# Antibody Fv mutations against a DUF7352 domain protein

The target is a DUF7352 domain-containing protein from Actinomycetes.

Target sequence: MGETRTIYRSAIPVDDGQHVLDLTGPIVHVATRSEDYVEVWHIHNPGEPADARTFRVYGTGHPDVEGVHVGTAVTPSGRLVWHLMELGGERRG

Starting Fv, numbered sequentially along the heavy (H:) and light (L:) chains: VH: QVQLQQSGPELVRPGASVKMSCKASGYTFTSYEIHWVKQRPGQALEWIGMINPDSGKATLNQKFRGKATLNVDKSSNTAYMQLSSLTSEDSAVYYCARLNTPRAYWGQGTTLTVSS VL: DIQMTQSPASLSASVGETVTITCRASENIDNQLTWYQQKQGKSPQLLVYNAKNLAEGVPSRFSGSGSGTQFSLKINSLQPEDFGGYFCQHEDGLTYTFGGGTKLEVK

Folding the sequences together gives this model.
Amino acid sequence: MGETRTIYRSAIPVDDGQHVLDLTGPIVHVATRSEDYVEVWHIHNPGEPADARTFRVYGTGHPDVEGVHVGTAVTPSGRLVWHLMELGGERRG
Amino acid sequence: QVQLQQSGPELVRPGASVKMSCKASGYTFTSYEIHWVKQRPGQALEWIGMINPDSGKATLNQKFRGKATLNVDKSSNTAYMQLSSLTSEDSAVYYCARLNTPRAYWGQGTTLTVSS
Amino acid sequence: DIQMTQSPASLSASVGETVTITCRASENIDNQLTWYQQKQGKSPQLLVYNAKNLAEGVPSRFSGSGSGTQFSLKINSLQPEDFGGYFCQHEDGLTYTFGGGTKLEVK
Repeated sequence: MGETRTIYRSAIPVDDGQHVLDLTGPIVHVATRSEDYVEVWHIHNPGEPADARTFRVYGTGHPDVEGVHVGTAVTPSGRLVWHLMELGGERRG
Repeated sequence: QVQLQQSGPELVRPGASVKMSCKASGYTFTSYEIHWVKQRPGQALEWIGMINPDSGKATLNQKFRGKATLNVDKSSNTAYMQLSSLTSEDSAVYYCARLNTPRAYWGQGTTLTVSS
Repeated sequence: DIQMTQSPASLSASVGETVTITCRASENIDNQLTWYQQKQGKSPQLLVYNAKNLAEGVPSRFSGSGSGTQFSLKINSLQPEDFGGYFCQHEDGLTYTFGGGTKLEVK
């Protein structure tokens, strides 16, 4: 057992674009300490190949929401709520 | 194979503007931000900013607001950086990069020389 | 914003020696620290991510350690190809910060 599973943090900027994270394990928490990005905690599995997973951040009331819900983050001000959605595999290219 | 191919060296006068390019291949261009980084001879790397090719939104280091402008052309898988009001302090190598982990990819650099 | 202080700025060593380069963050950054190697005349290459994970193809003589505010890169038994520049880097999702760099020179 030369490799240890660890929880790492990645960030996804809030914008109208898709974002890819190269992950080796599941997402365990979504939150934020910023108005401008969403934070994603995930299990890192050393030795596992990274899987390119595609995400988009939506605000409450945004139209045309796609994908599977991953988590929701309330910003530090409490004024904004961001919803993280994972887009399907075939949409990753 | 992921590759970022940058435009060739530039020699320009003070006060001019320059536009350099970074052509991406080997991956889905719109999936990852393109970063720009400055390095003067013998000095540290300095982050200029990034652009999301899907949305076209740029985020700049405060130091480079008003100096650098970032754009993309999705149809050619190319990112661009324009530098304005050039001075000798702008003479440097400029890199584009995809700074994601566990794999990061850097272009070969574009050398800018600002000479009177 | 977060400051990254890297030391030493330059270091002379012989092939076969072991060296350590340090990077300090102005506040807690957990393990979100990246190391790059830059050989003279070349673009940077990823060496270590998340403080301790070696990038693909990096020899096991390199090791990263640390968390919080203090981080180290250790190179055991230096080889001729290890001489060059080393930079630490942090990012918070929006802004990216590099350390001042370390030039590792042959003695």

All structures and binding effects here are computed predictions, not measurements.

## H:Thr28Ala + H:Tyr32Trp

In CDR-H1, H:Thr28 has no lasting target contact, while H:Tyr32 rests against the target's Val20 and Asp22 and hydrogen-bonds to Asp22. (Target residues carry no prefix.) Applied to the starting design, the first lead, this pair is predicted to strongly disfavor binding.

The mutant has no reliable bound structure. Losing the tyrosine hydroxyl is a plausible cause, but the two mutations are not separated here.

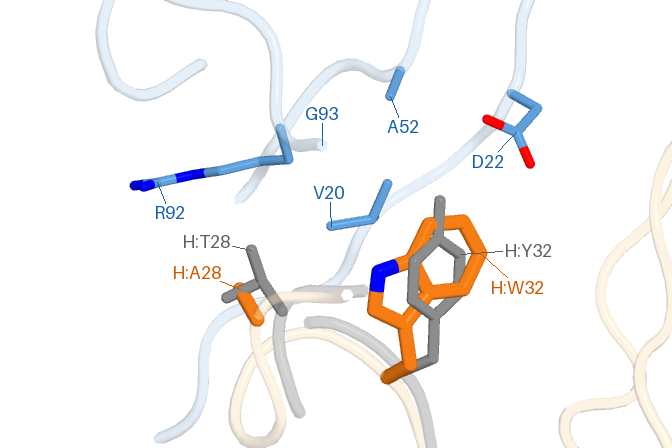
H:Thr28Ala + H:Tyr32Trp with target Val20 and Asp22, showing old side chains in gray, new ones in orange and target residues in blue. Throughout, dashed lines are the polar contacts of just the one model drawn; the text follows the consensus of the predictions, so the two can differ.

## H:Asp54Arg

H:Asp54 in CDR-H2 lies against Gly17 and Gln18, hydrogen-bonds to the Gln18 backbone and forms a salt bridge with Arg56. After H:Asp54Arg, predicted binding is greatly reduced.

The mutant cannot be placed on the target with confidence. The charge reversal probably turns attraction to Arg56 into repulsion.

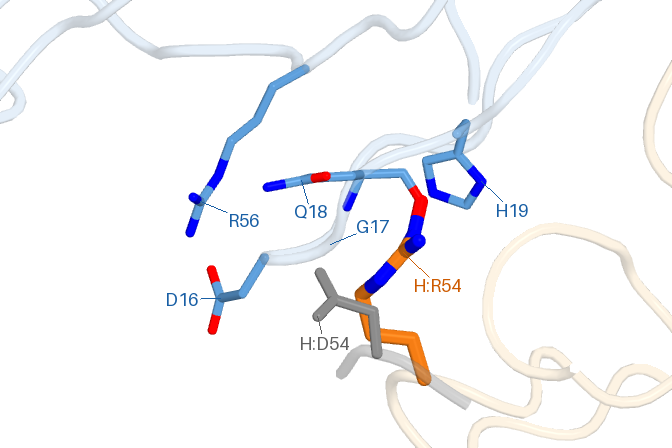
H:Asp54Arg with target Gly17, Gln18 and Arg56.

## H:Ser55Thr

H:Ser55 in CDR-H2 only grazes the target loop from Asp15 to Gly17. Predicted affinity with threonine declines from that of the current lead.

Threonine touches the loop just as lightly. L:Tyr49 gains contact with His44, but H:Asn52 loses its hydrogen bond to the Gln18 backbone and H:Asp54 its packing against Gln18. The added methyl group may disturb these neighbors.

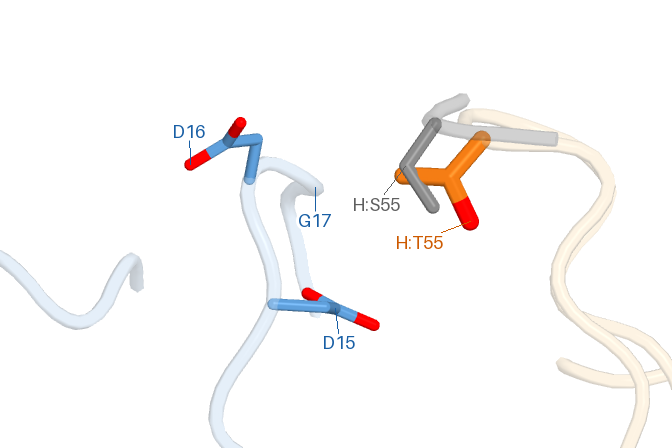
H:Ser55Thr with target Asp15, Asp16 and Gly17.

## L:Gln32Glu

L:Gln32 in CDR-L1 lies along Arg9 and hydrogen-bonds to its side chain and backbone. Carrying L:Gln32Glu, the binder is predicted to hold the target more strongly than the current lead does.

Glutamate keeps the packing and replaces the hydrogen bonds with a salt bridge, while L:Leu94 picks up Pro13. A side chain of nearly the same shape now complements the arginine's charge, which likely explains the gain. This mutant becomes the lead.

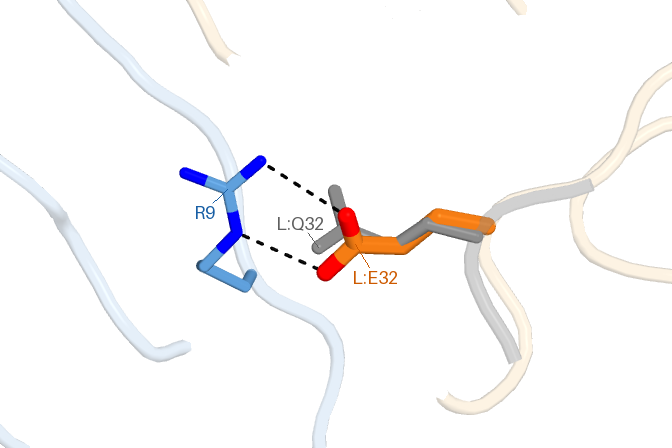
L:Gln32Glu with target Arg9.

## H:Ser31Tyr

H:Ser31 in CDR-H1 sits against Val20, and their backbones share a hydrogen bond. In the prediction, H:Ser31Tyr hurts binding.

Tyrosine contacts Gln18 and Val20, and H:Thr30 hydrogen-bonds to Gln18, but the backbone bond to Val20 is gone. The extra ring surface apparently does not make up for it.

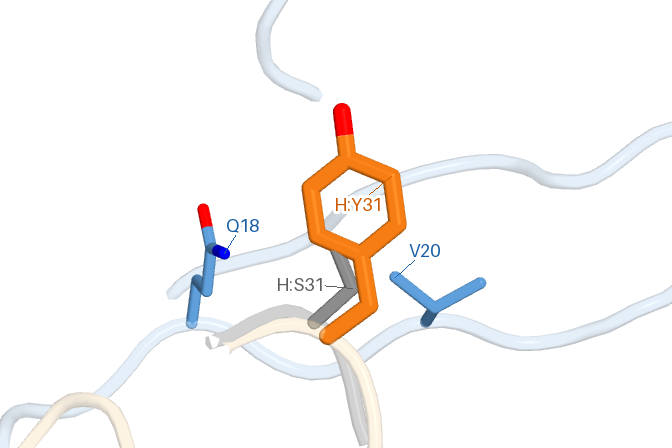
H:Ser31Tyr with target Gln18 and Val20.

## L:Asn50Gly

L:Asn50 in CDR-L2 leans on Tyr8. The modelled L:Asn50Gly mutant looks like neither a better nor a worse binder than the current lead.

Glycine hardly reaches Tyr8, but L:Asn31 now hydrogen-bonds to the Ile7 backbone and L:Tyr49 to His44. Either these compensate or the asparagine contributes little. The lead is unchanged.

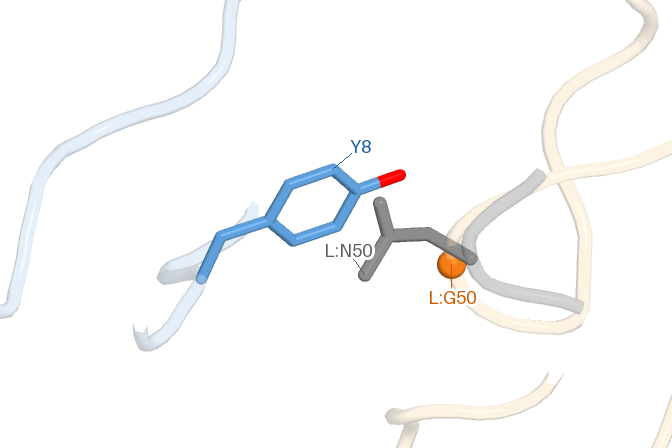
L:Asn50Gly with target Tyr8.

## H:Asp54Trp + L:Asp92Phe

H:Asp54 links to Arg56 and the Gly17–Gln18 loop, and L:Asp92 in CDR-L3 makes a backbone hydrogen bond with Tyr37. Applied to the current lead, the pair is computed to disfavor binding heavily.

Tryptophan still covers Gly17 and Gln18, but the salt bridge goes, as do the bonds from H:Asp54 and H:Asn52 to the Gln18 backbone. Phenylalanine lies against Arg9, without the Tyr37 bond. Trading polar contacts for aromatic bulk seems costly, though each site's share is unknown.

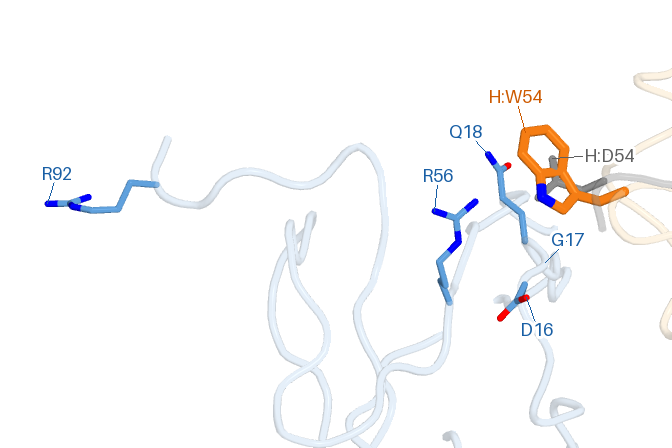
H:Asp54Trp with target Gly17, Gln18 and Arg56.

## H:Asp54Ser

Here a small neutral residue replaces H:Asp54, the partner of Arg56 and the Gln18 backbone. Predicted binding after the mutation is reduced.

Serine hydrogen-bonds to Asp15 instead, and the binder shifts on the target. H:Glu33 trades His19 for Tyr37, and H:Ser31 bonds to the Gln18 backbone while H:Asn52 lets go of it. Since even a small replacement fares worse, the aspartate's charge probably helps anchor CDR-H2.

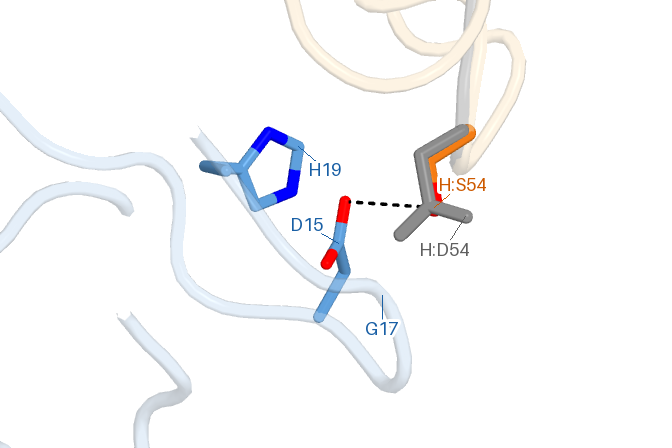
H:Asp54Ser with target Asp15, Gly17 and His19, the old binder overlaid on the new pose.

## L:Asn50Asp + L:Leu94Phe

L:Asn50 contacts Tyr8, and L:Leu94 in CDR-L3 nestles against Pro13, Asp36 and Tyr37. The pair's computed affinity falls below that of the current lead.

Both new residues keep the same partners, yet H:Ser31 loses its packing and backbone bond with Val20. The local contacts do not explain this, and neither mutation can be singled out.

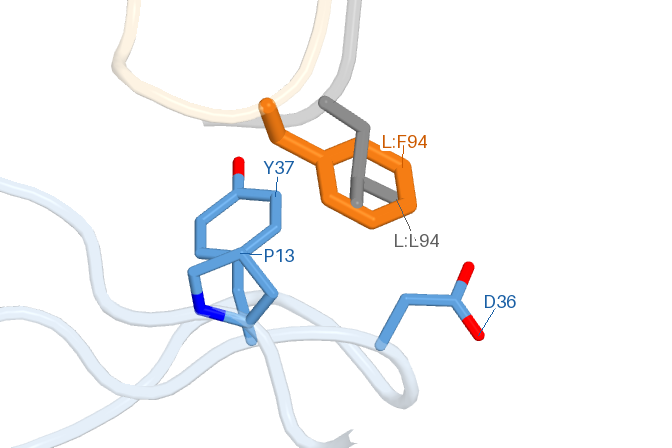
L:Leu94Phe with target Pro13, Asp36 and Tyr37.

## H:Tyr32Leu + L:Asn31Gly

H:Tyr32 contacts Val20 and hydrogen-bonds to Asp22, while L:Asn31 in CDR-L1 rests on Tyr8. Carrying both mutations, the binder forms a far weaker predicted interaction than the current lead.

Leucine only brushes Val20 and has no hydroxyl for Asp22. Glycine makes no lasting contact, and H:Pro102 comes away from Ala50. Shortening side chains on both chains likely loosens the fit, in unknown proportions.

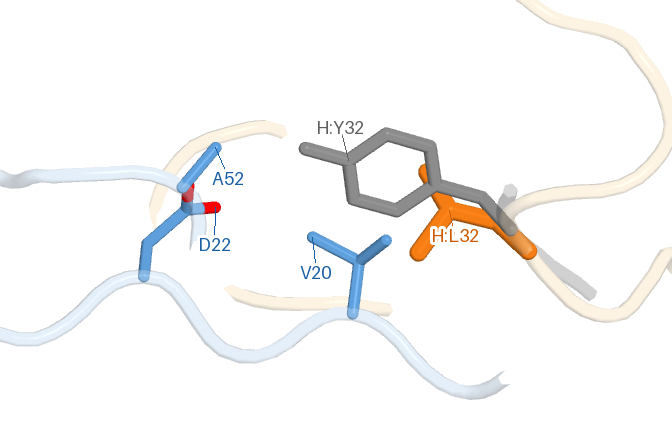
H:Tyr32Leu with target Val20 and Asp22.

## H:Thr28Pro + H:Asn100Asp

H:Thr28 makes no consistent contact, and H:Asn100 in CDR-H3 lightly touches Val20 and Asp22. This pair is predicted to hurt binding severely.

No dependable pose emerges. The new aspartate could repel Asp22, or proline could distort CDR-H1, and this mutant cannot distinguish the two.

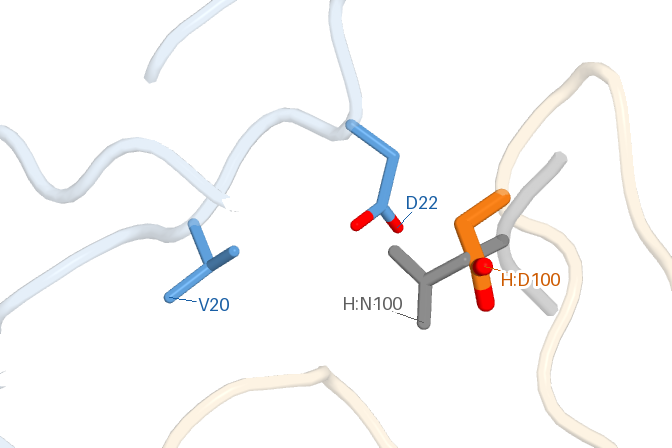
H:Asn100Asp with target Val20 and Asp22.

## H:Ser31Phe + H:Pro102Arg

H:Ser31 pairs with Val20 through the backbone, and H:Pro102 in CDR-H3 sits against Ala50. The modelled mutant looks like a worse binder than the current lead.

The new side chains still meet Val20 and Ala50, and H:Asn100 gains a hydrogen bond to Asp22. As with H:Ser31Tyr alone, however, the backbone bond to Val20 disappears. That may be the cost, although removing proline could also loosen CDR-H3.

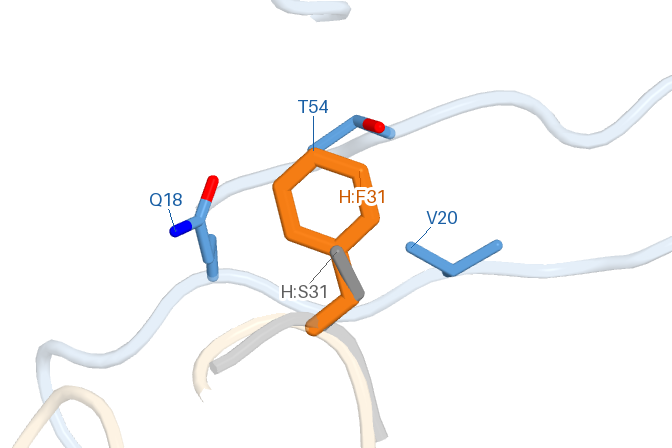
H:Ser31Phe with target Gln18 and Val20.

## H:Ser31Tyr + L:Asn50Ala

These mutations replace H:Ser31, beside Val20, and L:Asn50, beside Tyr8. Applied to the current lead, they are predicted to be about binding-neutral.

Tyrosine contacts Gln18 and Val20 and this time keeps the backbone bond, so a ring here need not break it. Alanine still touches Tyr8. Nearby, L:Asn31 and L:Asn53 lose their Tyr8 contacts while H:Thr101 gains a hydrogen bond to it. Alanine seems to offset the cost of tyrosine alone, perhaps by letting the interface resettle. The lead stays as it is.

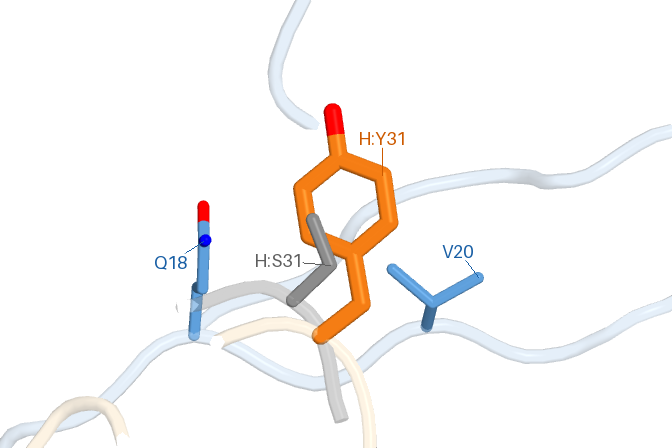
H:Ser31Tyr with target Gln18 and Val20.

## L:Asp30Glu + L:Glu91Gln

L:Asp30 in CDR-L1 has no stable target contact, and L:Glu91 in CDR-L3 just reaches Arg9. After these mutations, predicted binding is improved.

L:Glu30 now skims Arg9, and L:Gln91 skims Ala11. In CDR-H2, H:Asn52 settles against His19 and H:Ser55 against Asp15, while L:Leu94 leaves Asp36. Redistributing negative charge around Arg9 may help, but such faint contacts do not clearly explain the gain. Both mutations pass into the new lead.

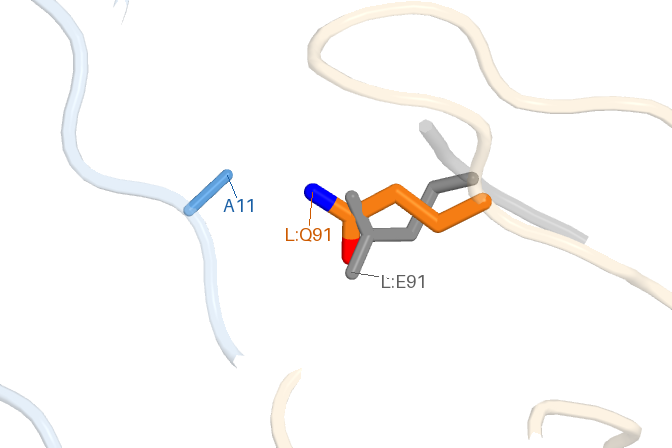
L:Glu91Gln with target Ala11.

## H:Thr101Pro + L:Asn31Val

H:Thr101 in CDR-H3 makes marginal contact with Asp22, and L:Asn31 lies against Tyr8. Computed affinity for the pair improves on that of the current lead.

Both positions keep their partners. New hydrogen bonds join H:Ser55 to the Asp15 backbone and L:Asn53 to His44. Valine may suit the aromatic ring better, and proline may stiffen CDR-H3 beside H:Pro102, but neither is tested alone. This mutant becomes the lead.

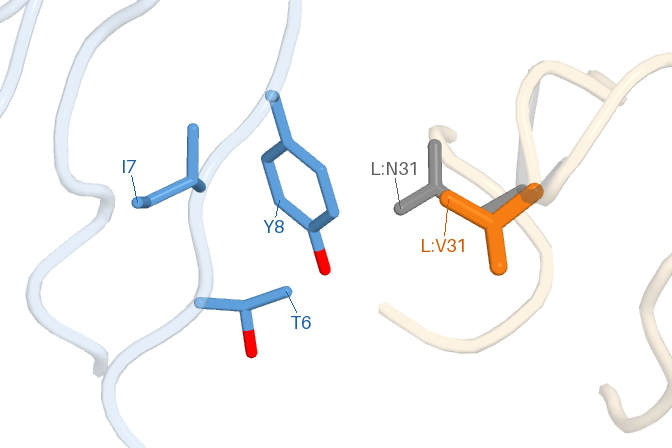
L:Asn31Val with target Thr6, Ile7 and Tyr8.

## H:Tyr32Trp

In the current lead, H:Tyr32 lies against Val20 and Asp22 and hydrogen-bonds to Asp22. Carrying tryptophan here, the binder has a weaker predicted interaction with the target.

Tryptophan keeps Val20 but loses Asp22, which forms a salt bridge with H:Arg103 instead. L:Asn53 also loses its bond to His44. This single mutation suggests that the tyrosine hydroxyl matters more than a larger ring, consistent with both earlier replacements.

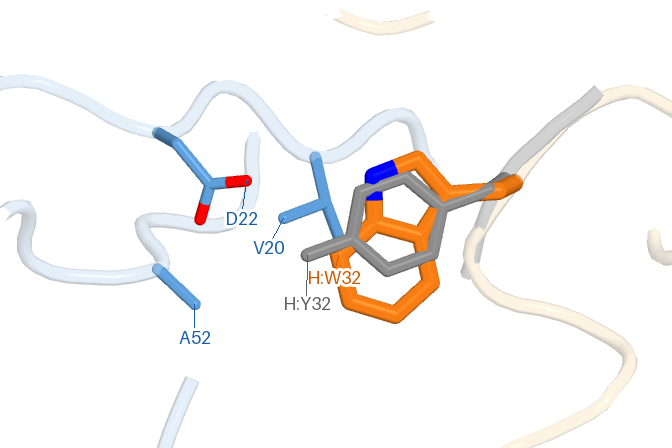
H:Tyr32Trp with target Val20 and Asp22.

## The best design

The best design carries H:Thr101Pro + L:Asp30Glu + L:Asn31Val + L:Gln32Glu + L:Glu91Gln. It is predicted to bind far better than the starting Fv, with a confidently modelled interface.

Final sequence: VH: QVQLQQSGPELVRPGASVKMSCKASGYTFTSYEIHWVKQRPGQALEWIGMINPDSGKATLNQKFRGKATLNVDKSSNTAYMQLSSLTSEDSAVYYCARLNPPRAYWGQGTTLTVSS VL: DIQMTQSPASLSASVGETVTITCRASENIEVELTWYQQKQGKSPQLLVYNAKNLAEGVPSRFSGSGSGTQFSLKINSLQPEDFGGYFCQHQDGLTYTFGGGTKLEVK

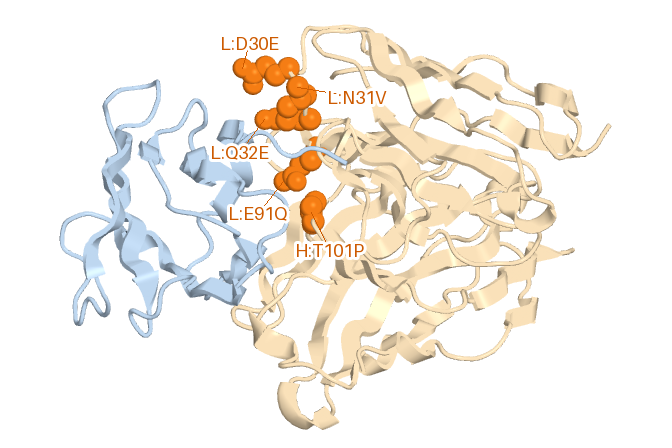
The final complex, with the target in pale blue, the binder in pale orange and side chains that differ from the start as orange spheres.

## What this target wants

On the heavy chain, the predictions favor keeping the polar contacts along target Asp15 to Asp22. That means an aspartate at H:54 for Arg56 and the Gln18 backbone, and a tyrosine at H:32 for Val20 and Asp22. Serines are preferred at H:31, which pairs with the Val20 backbone, and at H:55, beside Asp15. H:Asn52 and H:Glu33, never mutated, hydrogen-bond to His19.

On the light chain, the predictions favor an acid at L:32 facing Arg9, the only gain traced to a single mutation. Tyr8 is covered by L:Val31 and the fairly tolerant L:50, while L:Asn53 bonds to Tyr8 and His44, and L:Leu94 meets Pro13 and Tyr37. L:Glu30 with L:Gln91, and H:Pro101 with L:Val31, are supported only as pairs.

The predictions argue against removing or reversing the charge at H:54, losing the hydroxyl at H:32 and adding aromatic bulk, which never improves on the lead. Modest changes around an intact hydrogen-bond network fare best.